Substitutions in an antibody Fv against a response regulator receiver domain

The target is a response regulator receiver domain protein from Sutterellaceae.

Target sequence: MEALIRIVDDEETVRNSEIFIFKLAGIPAAAYSSAEEFLAKDDLTVPGCIILDLRMLEMSGLQLQRCLLEKGSDLPIIFLTGHGTVDAAVMALKNGAVDFLQKPAKPERLLEVVKVHLQQNKELRLSKALIQEKINKFERLTDREKEVLREVATGKLNKQIANELNIAEQTVKIHRGNAMHKLGLRSALDASAFLLDIGRVTGDE

Starting Fv sequence: VH: QVQLQESGPGLVKPSETLSLTCAVSGYSITSDYYWGWIRQPPGKGLEWIGSIYGGENTYYNPSLKSRVTISVDTSKNQFSLKLSSVTAADTAVYYCAGLDILDFERDNWGQGTLVTVSS VL: QSVLTQPPSVSAAPGQKVTISCSGSSSILGYQLVSWYQQLPGTAPKLLIYDNNKRPSGIPDRFSGSKSGTSATLGITGLQTGDEADYYCGTTTISIKQVFGGGTKLEIK

All structures and binding outcomes here are computed predictions, not measurements.

The first trial pairs heavy-chain Leu102Met in CDR-H3 with light-chain Ile96Leu in CDR-L3, numbering each chain sequentially. Our calculations indicate that the pair disfavors complex formation. Both substitutions reshape a side chain while keeping it hydrophobic. Neither design can be placed reliably on the target, so contacts cannot explain the loss, and the starting design remains the parent sequence.

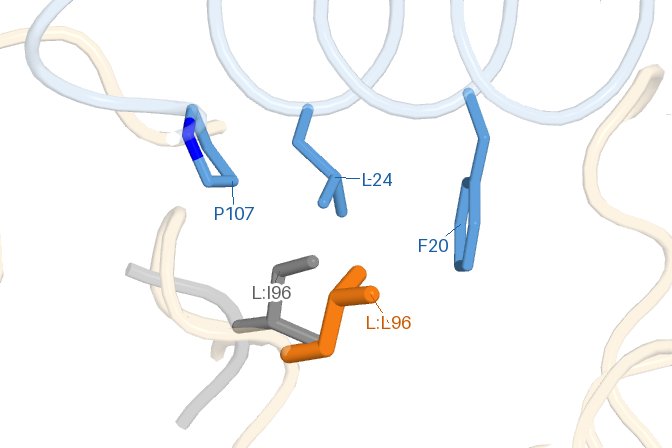
Light-chain Ile96Leu is shown with the old side chain in gray, the new one in orange, and target Phe20, Leu24 and Pro107 in blue. The close-ups each come from a single predicted structure, whose polar contacts are dashed; a bond that most other predictions lack is treated as absent in the text.

Next, heavy-chain Asp32Leu in CDR-H1 is examined. Predicted binding is diminished by it. Exchanging a negative charge for a nonpolar branch leaves the binding mode as uncertain as before, and the aspartate stays.

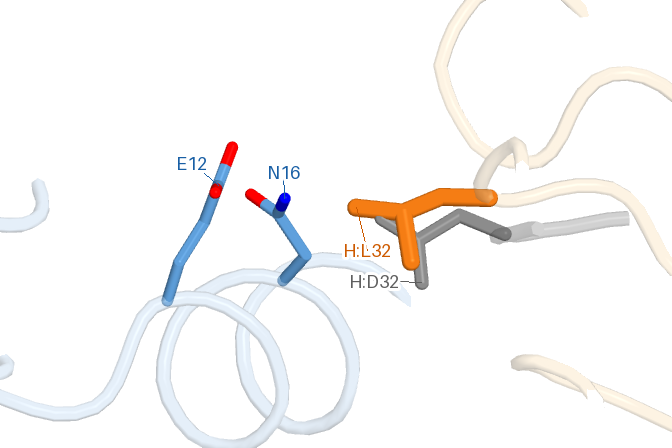
Heavy-chain Asp32Leu is shown with target Glu12 and Asn16.

When light-chain Gln32Met in CDR-L1 and Gln98Arg in CDR-L3 are applied, binding is expected to weaken. One neutral amide becomes hydrophobic and the other positively charged. No dependable complex emerges to separate their effects, and both are dropped.

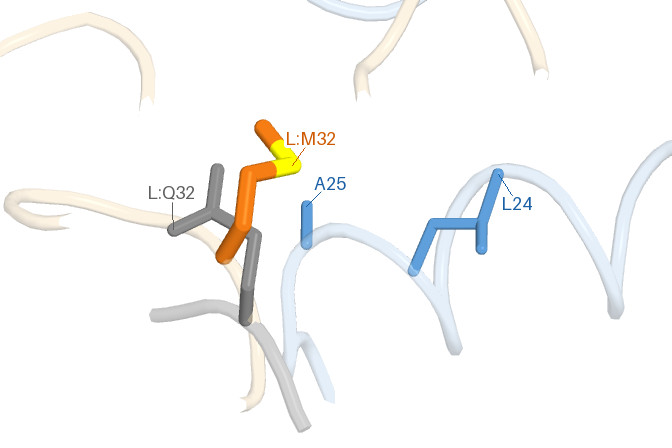
Light-chain Gln32Met is shown with target Leu24 and Ala25.

Our calculations indicate that heavy-chain Phe104Glu in CDR-H3 disfavors complex formation. An aromatic ring gives way to a carboxylate, which is costly to bury, though the modeled placement is too doubtful to confirm that cause. The phenylalanine is retained.

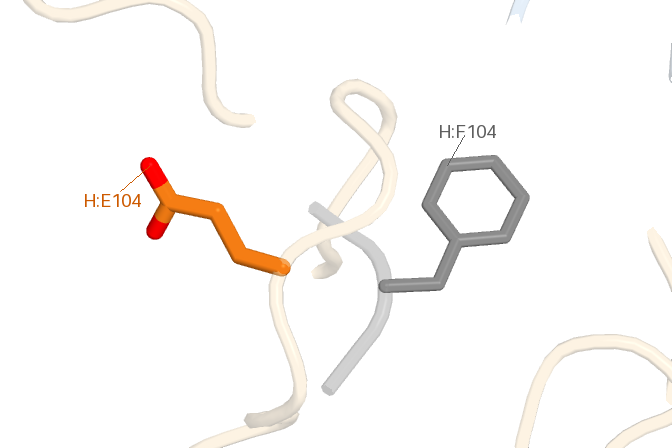
Heavy-chain Phe104Glu is shown with the parent overlaid on the variant's pose and no target residue near enough to draw.

Here heavy-chain Ile101Leu in CDR-H3 and light-chain Leu33Arg in CDR-L1 are examined together. Modeled binding is diminished. The first moves a side-chain branch and the second adds a long cation, but neither has contacts we can trust. The parent sequence stands.

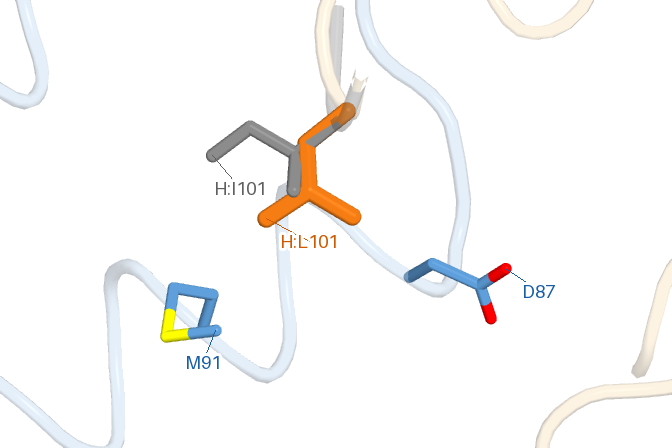
Heavy-chain Ile101Leu appears with target Asp87 and Met91, the parent overlaid on the variant's pose.

With light-chain Tyr31Phe in CDR-L1 and Asp51Trp in CDR-L2, predicted binding weakens. Removing a hydroxyl and replacing an acid with an indole makes these loops more hydrophobic without settling the Fv on a site. Neither is kept.

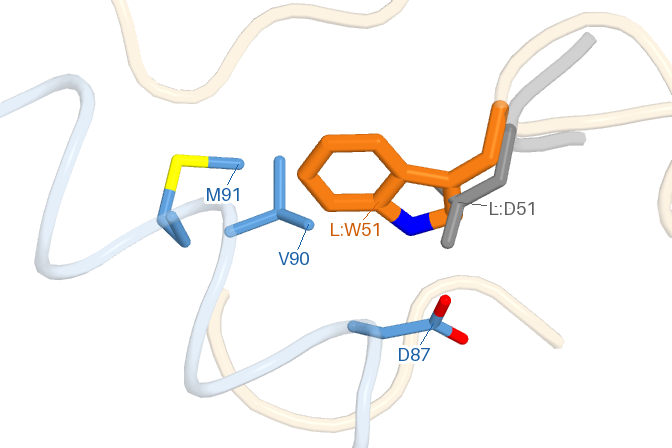
Light-chain Asp51Trp appears with target Asp87, Val90 and Met91, the parent overlaid on the variant's pose.

Light-chain Gln32Leu alone is calculated to disfavor complex formation. The polar amide in CDR-L1 becomes a hydrocarbon, and the interface remains too poorly defined to say why that hurts. The glutamine stays.

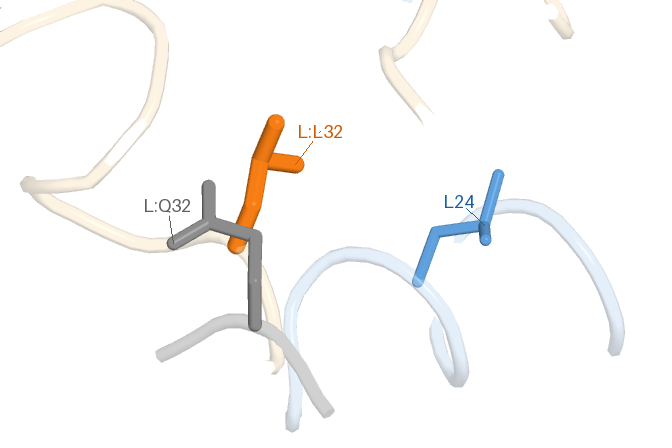
Light-chain Gln32Leu is shown with target Leu24.

Now light-chain Leu33Ile in CDR-L1 is examined. Predicted binding is enhanced by it. Where the leucine had no reliable contacts, the isoleucine rests against Leu24 on a target helix, and the two residues share a backbone-to-backbone hydrogen bond. Isoleucine branches closer to the main chain and restricts its shape, so it may hold the loop in position for that bond. This variant becomes the parent sequence.

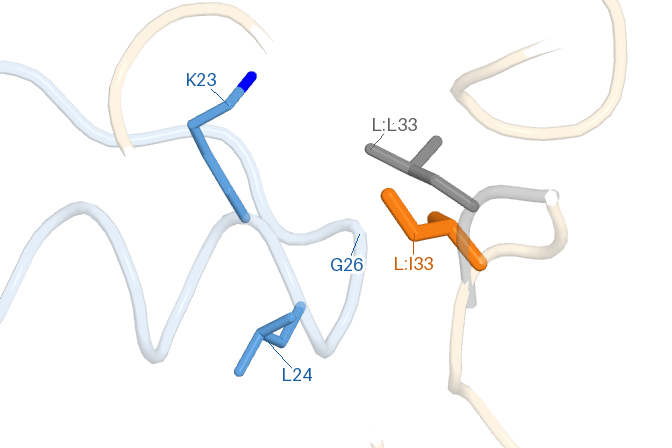
Light-chain Leu33Ile is shown with target Lys23, Leu24 and Gly26.

When heavy-chain Tyr53Leu in CDR-H2 and Ile101Tyr in CDR-H3 are applied, binding is expected to weaken sharply. In the parent, Tyr53 lies against target Ser17 and Phe20 and hydrogen-bonds to the Ser17 backbone, while Ile101 meets target Asn16 and Phe20. The variant loses its defined placement. A leucine side chain cannot supply that hydrogen bond, and tyrosine may crowd the isoleucine's space, so either could be responsible. Both are discarded.

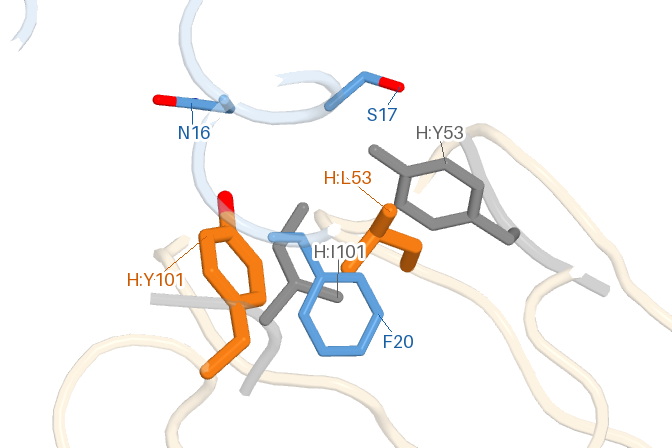
Heavy-chain Ile101Tyr and Tyr53Leu are shown with target Asn16, Ser17 and Phe20.

Our calculations indicate that light-chain Gln32Leu together with Ser95Asn in CDR-L3 favors complex formation. Residue 32 only grazes target Leu24 before and after, and asparagine preserves the serine's hydrogen bond to target Glu108. Nearby, light-chain Tyr31 gains contact with target Ala25, while light-chain Ile96 loses target Pro107. The longer amide may reach the glutamate more comfortably. However, Gln32Leu was tested alone only in a different parent, so neither substitution can take sole credit. Both enter the parent sequence.

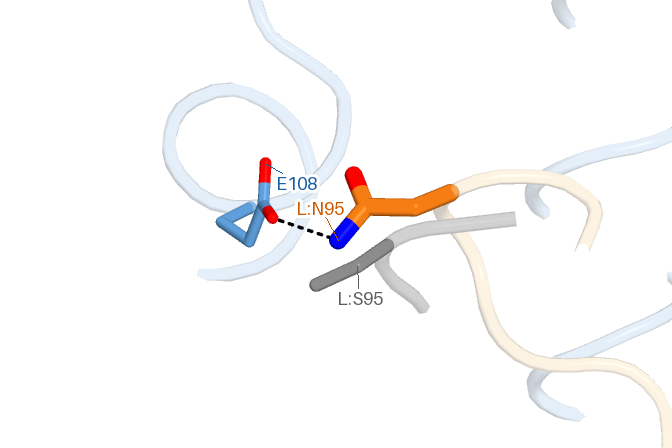
Light-chain Ser95Asn is shown with target Glu108.

Here light-chain Leu32Trp in CDR-L1 and Thr92Phe in CDR-L3 are examined. Predicted binding is essentially unaffected. Tryptophan covers target Leu24, Ala25 and Leu111, where leucine merely brushed Leu24, and residue 92 contacts Leu24 in either form. Light-chain Ile96 also reaches Leu24, but light-chain Tyr31 and Ile94 lose target Ala25 and Leu111, respectively. The tryptophan seems to take over surface its neighbors already covered, which could explain the lack of gain. The parent sequence is unchanged.

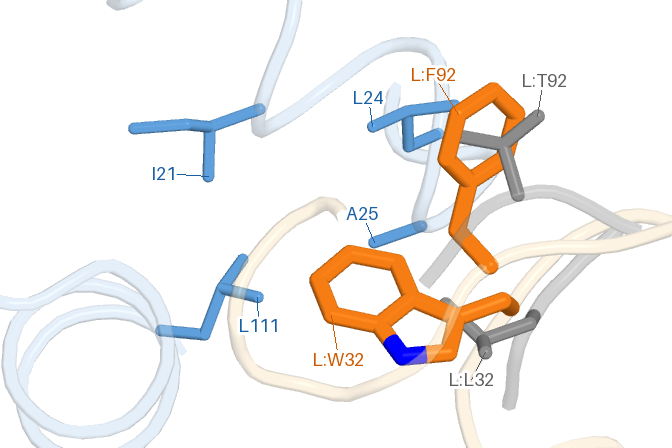
Light-chain Leu32Trp and Thr92Phe are shown with target Ile21, Leu24, Ala25 and Leu111.

When light-chain Ile33Phe is applied, modeled binding weakens greatly. The isoleucine provided both packing and a backbone hydrogen bond at target Leu24, whereas the variant has no dependable binding mode. Since leucine also fares worse here, hydrophobicity alone seems insufficient, and the close approach of the backbones probably suits a compact, beta-branched residue. Isoleucine stays.

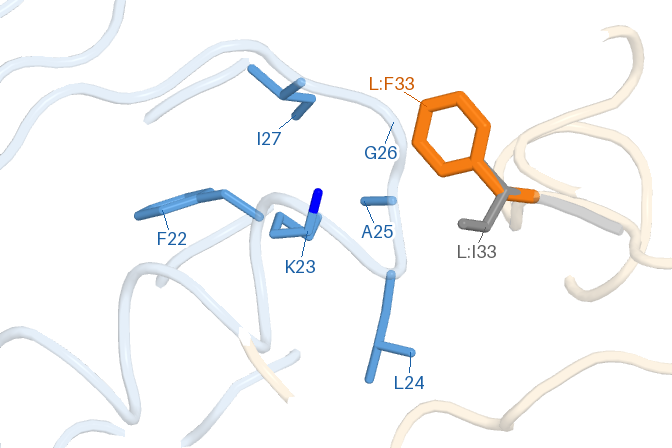
Light-chain Ile33Phe is overlaid on the parent's pose, with target residues Phe22 through Ile27.

Our calculations indicate that heavy-chain Phe104Ser strongly disfavors complex formation. The parent's ring sits against target Phe20, Lys23 and Leu24, a surface of aromatic and aliphatic carbon if the lysine's stem is included. A small polar serine likely leaves this patch uncovered, and the Fv no longer docks reliably. This agrees with the earlier loss on introducing glutamate, and phenylalanine is kept.

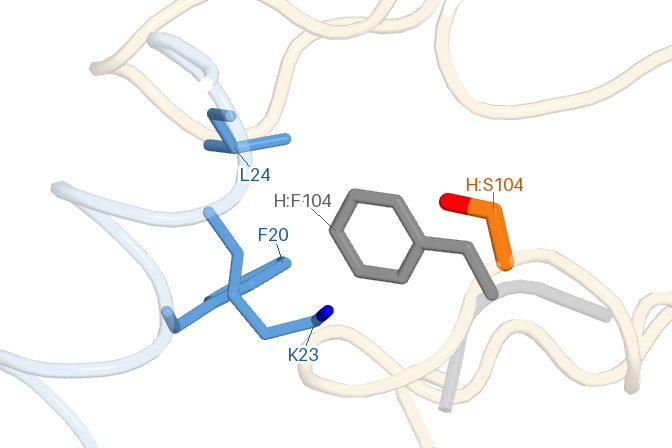
Heavy-chain Phe104Ser is overlaid on the parent's pose, with target Phe20, Lys23 and Leu24.

Next, light-chain Ile96Phe and Gln98Met in CDR-L3 are examined. Predicted binding is greatly enhanced. Isoleucine touched only target Phe20, whereas phenylalanine spans Phe20, Ile21 and Leu24, and light-chain Ile94 gains contact with target Ile21. Residue 98 makes no consistent target contact in either form. Fuller coverage of the hydrophobic helix face is a plausible explanation, but an indirect contribution from methionine cannot be excluded. Both join the parent sequence.

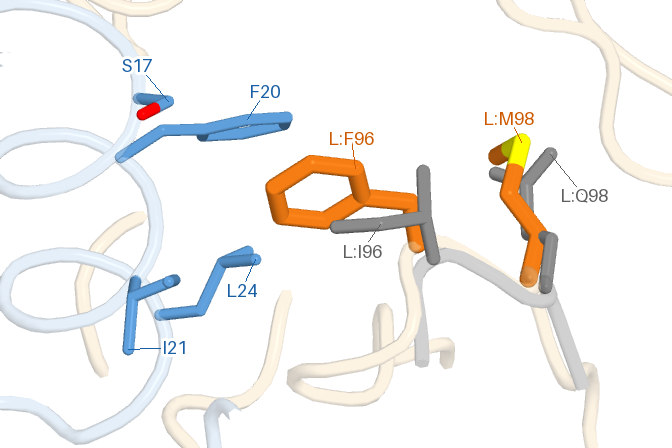
Light-chain Ile96Phe and Gln98Met are shown with target Ser17, Phe20, Ile21 and Leu24.

When light-chain Thr93Met in CDR-L3 is applied, binding is expected to weaken severely. Threonine hardly reaches target Leu24, yet with methionine the whole placement becomes uncertain. Direct contacts do not explain this, though the small, beta-branched threonine may support the loop's shape. The substitution is dropped.

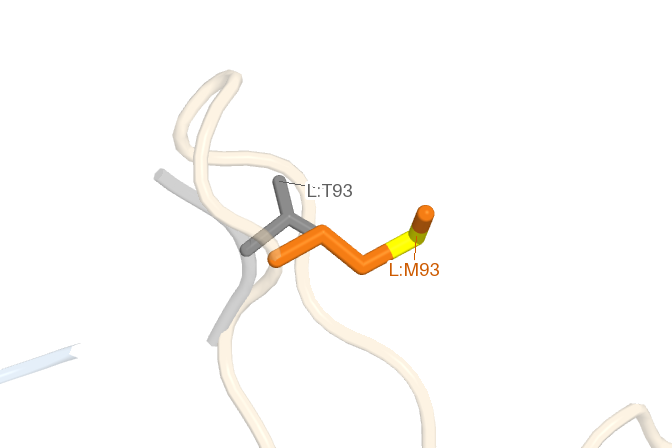
Light-chain Thr93Met is shown with no target residue near enough to draw.

The best design carries light-chain Gln32Leu, Leu33Ile, Ser95Asn, Ile96Phe and Gln98Met with the original heavy chain. It is predicted to bind far better than the starting design, with moderate confidence in the modeled interface.

Final Fv sequence: VH: QVQLQESGPGLVKPSETLSLTCAVSGYSITSDYYWGWIRQPPGKGLEWIGSIYGGENTYYNPSLKSRVTISVDTSKNQFSLKLSSVTAADTAVYYCAGLDILDFERDNWGQGTLVTVSS VL: QSVLTQPPSVSAAPGQKVTISCSGSSSILGYLIVSWYQQLPGTAPKLLIYDNNKRPSGIPDRFSGSKSGTSATLGITGLQTGDEADYYCGTTTINFKMVFGGGTKLEIK

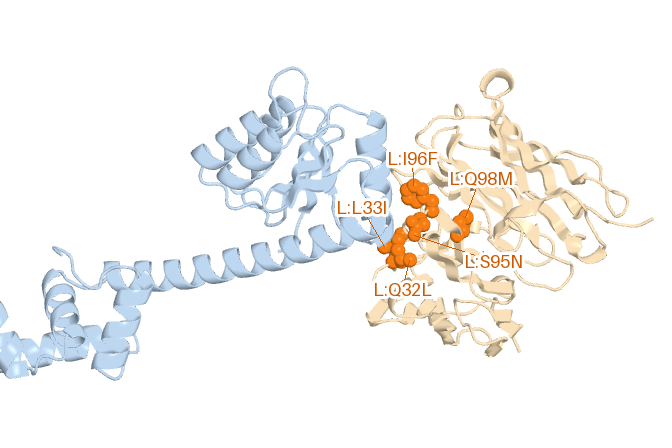
The final complex shows the target in pale blue, the binder in pale orange, and the substituted side chains as orange spheres.

The predictions favor a binder that covers the hydrophobic helix face formed by target Phe20, Ile21 and Leu24. Aromatic rings suit heavy-chain position 104 and light-chain position 96, each bridging Phe20 and Leu24. Heavy-chain Tyr34, Tyr53 and Ile101 also surround Phe20, and heavy-chain Leu102 meets target Ile19. Light-chain Ile33 supplies a beta-branched side chain and a backbone hydrogen bond at Leu24, light-chain Tyr31 covers target Ala25, and light-chain Ile94 extends the packing from target Ile21 to Pro107, Glu108 and Leu111. Polar partners suit the edges, where light-chain Asn95 hydrogen-bonds to target Glu108, and heavy-chain Asp32 to target Asn16 despite the nearby like charge of target Glu12.

The predictions argue against small polar or acidic residues at heavy-chain 104, leucine or phenylalanine at light-chain 33, methionine at light-chain 93, and heavy-chain Tyr53Leu combined with Ile101Tyr. Added bulk appears to help when it extends hydrophobic coverage without displacing a neighbor's contacts.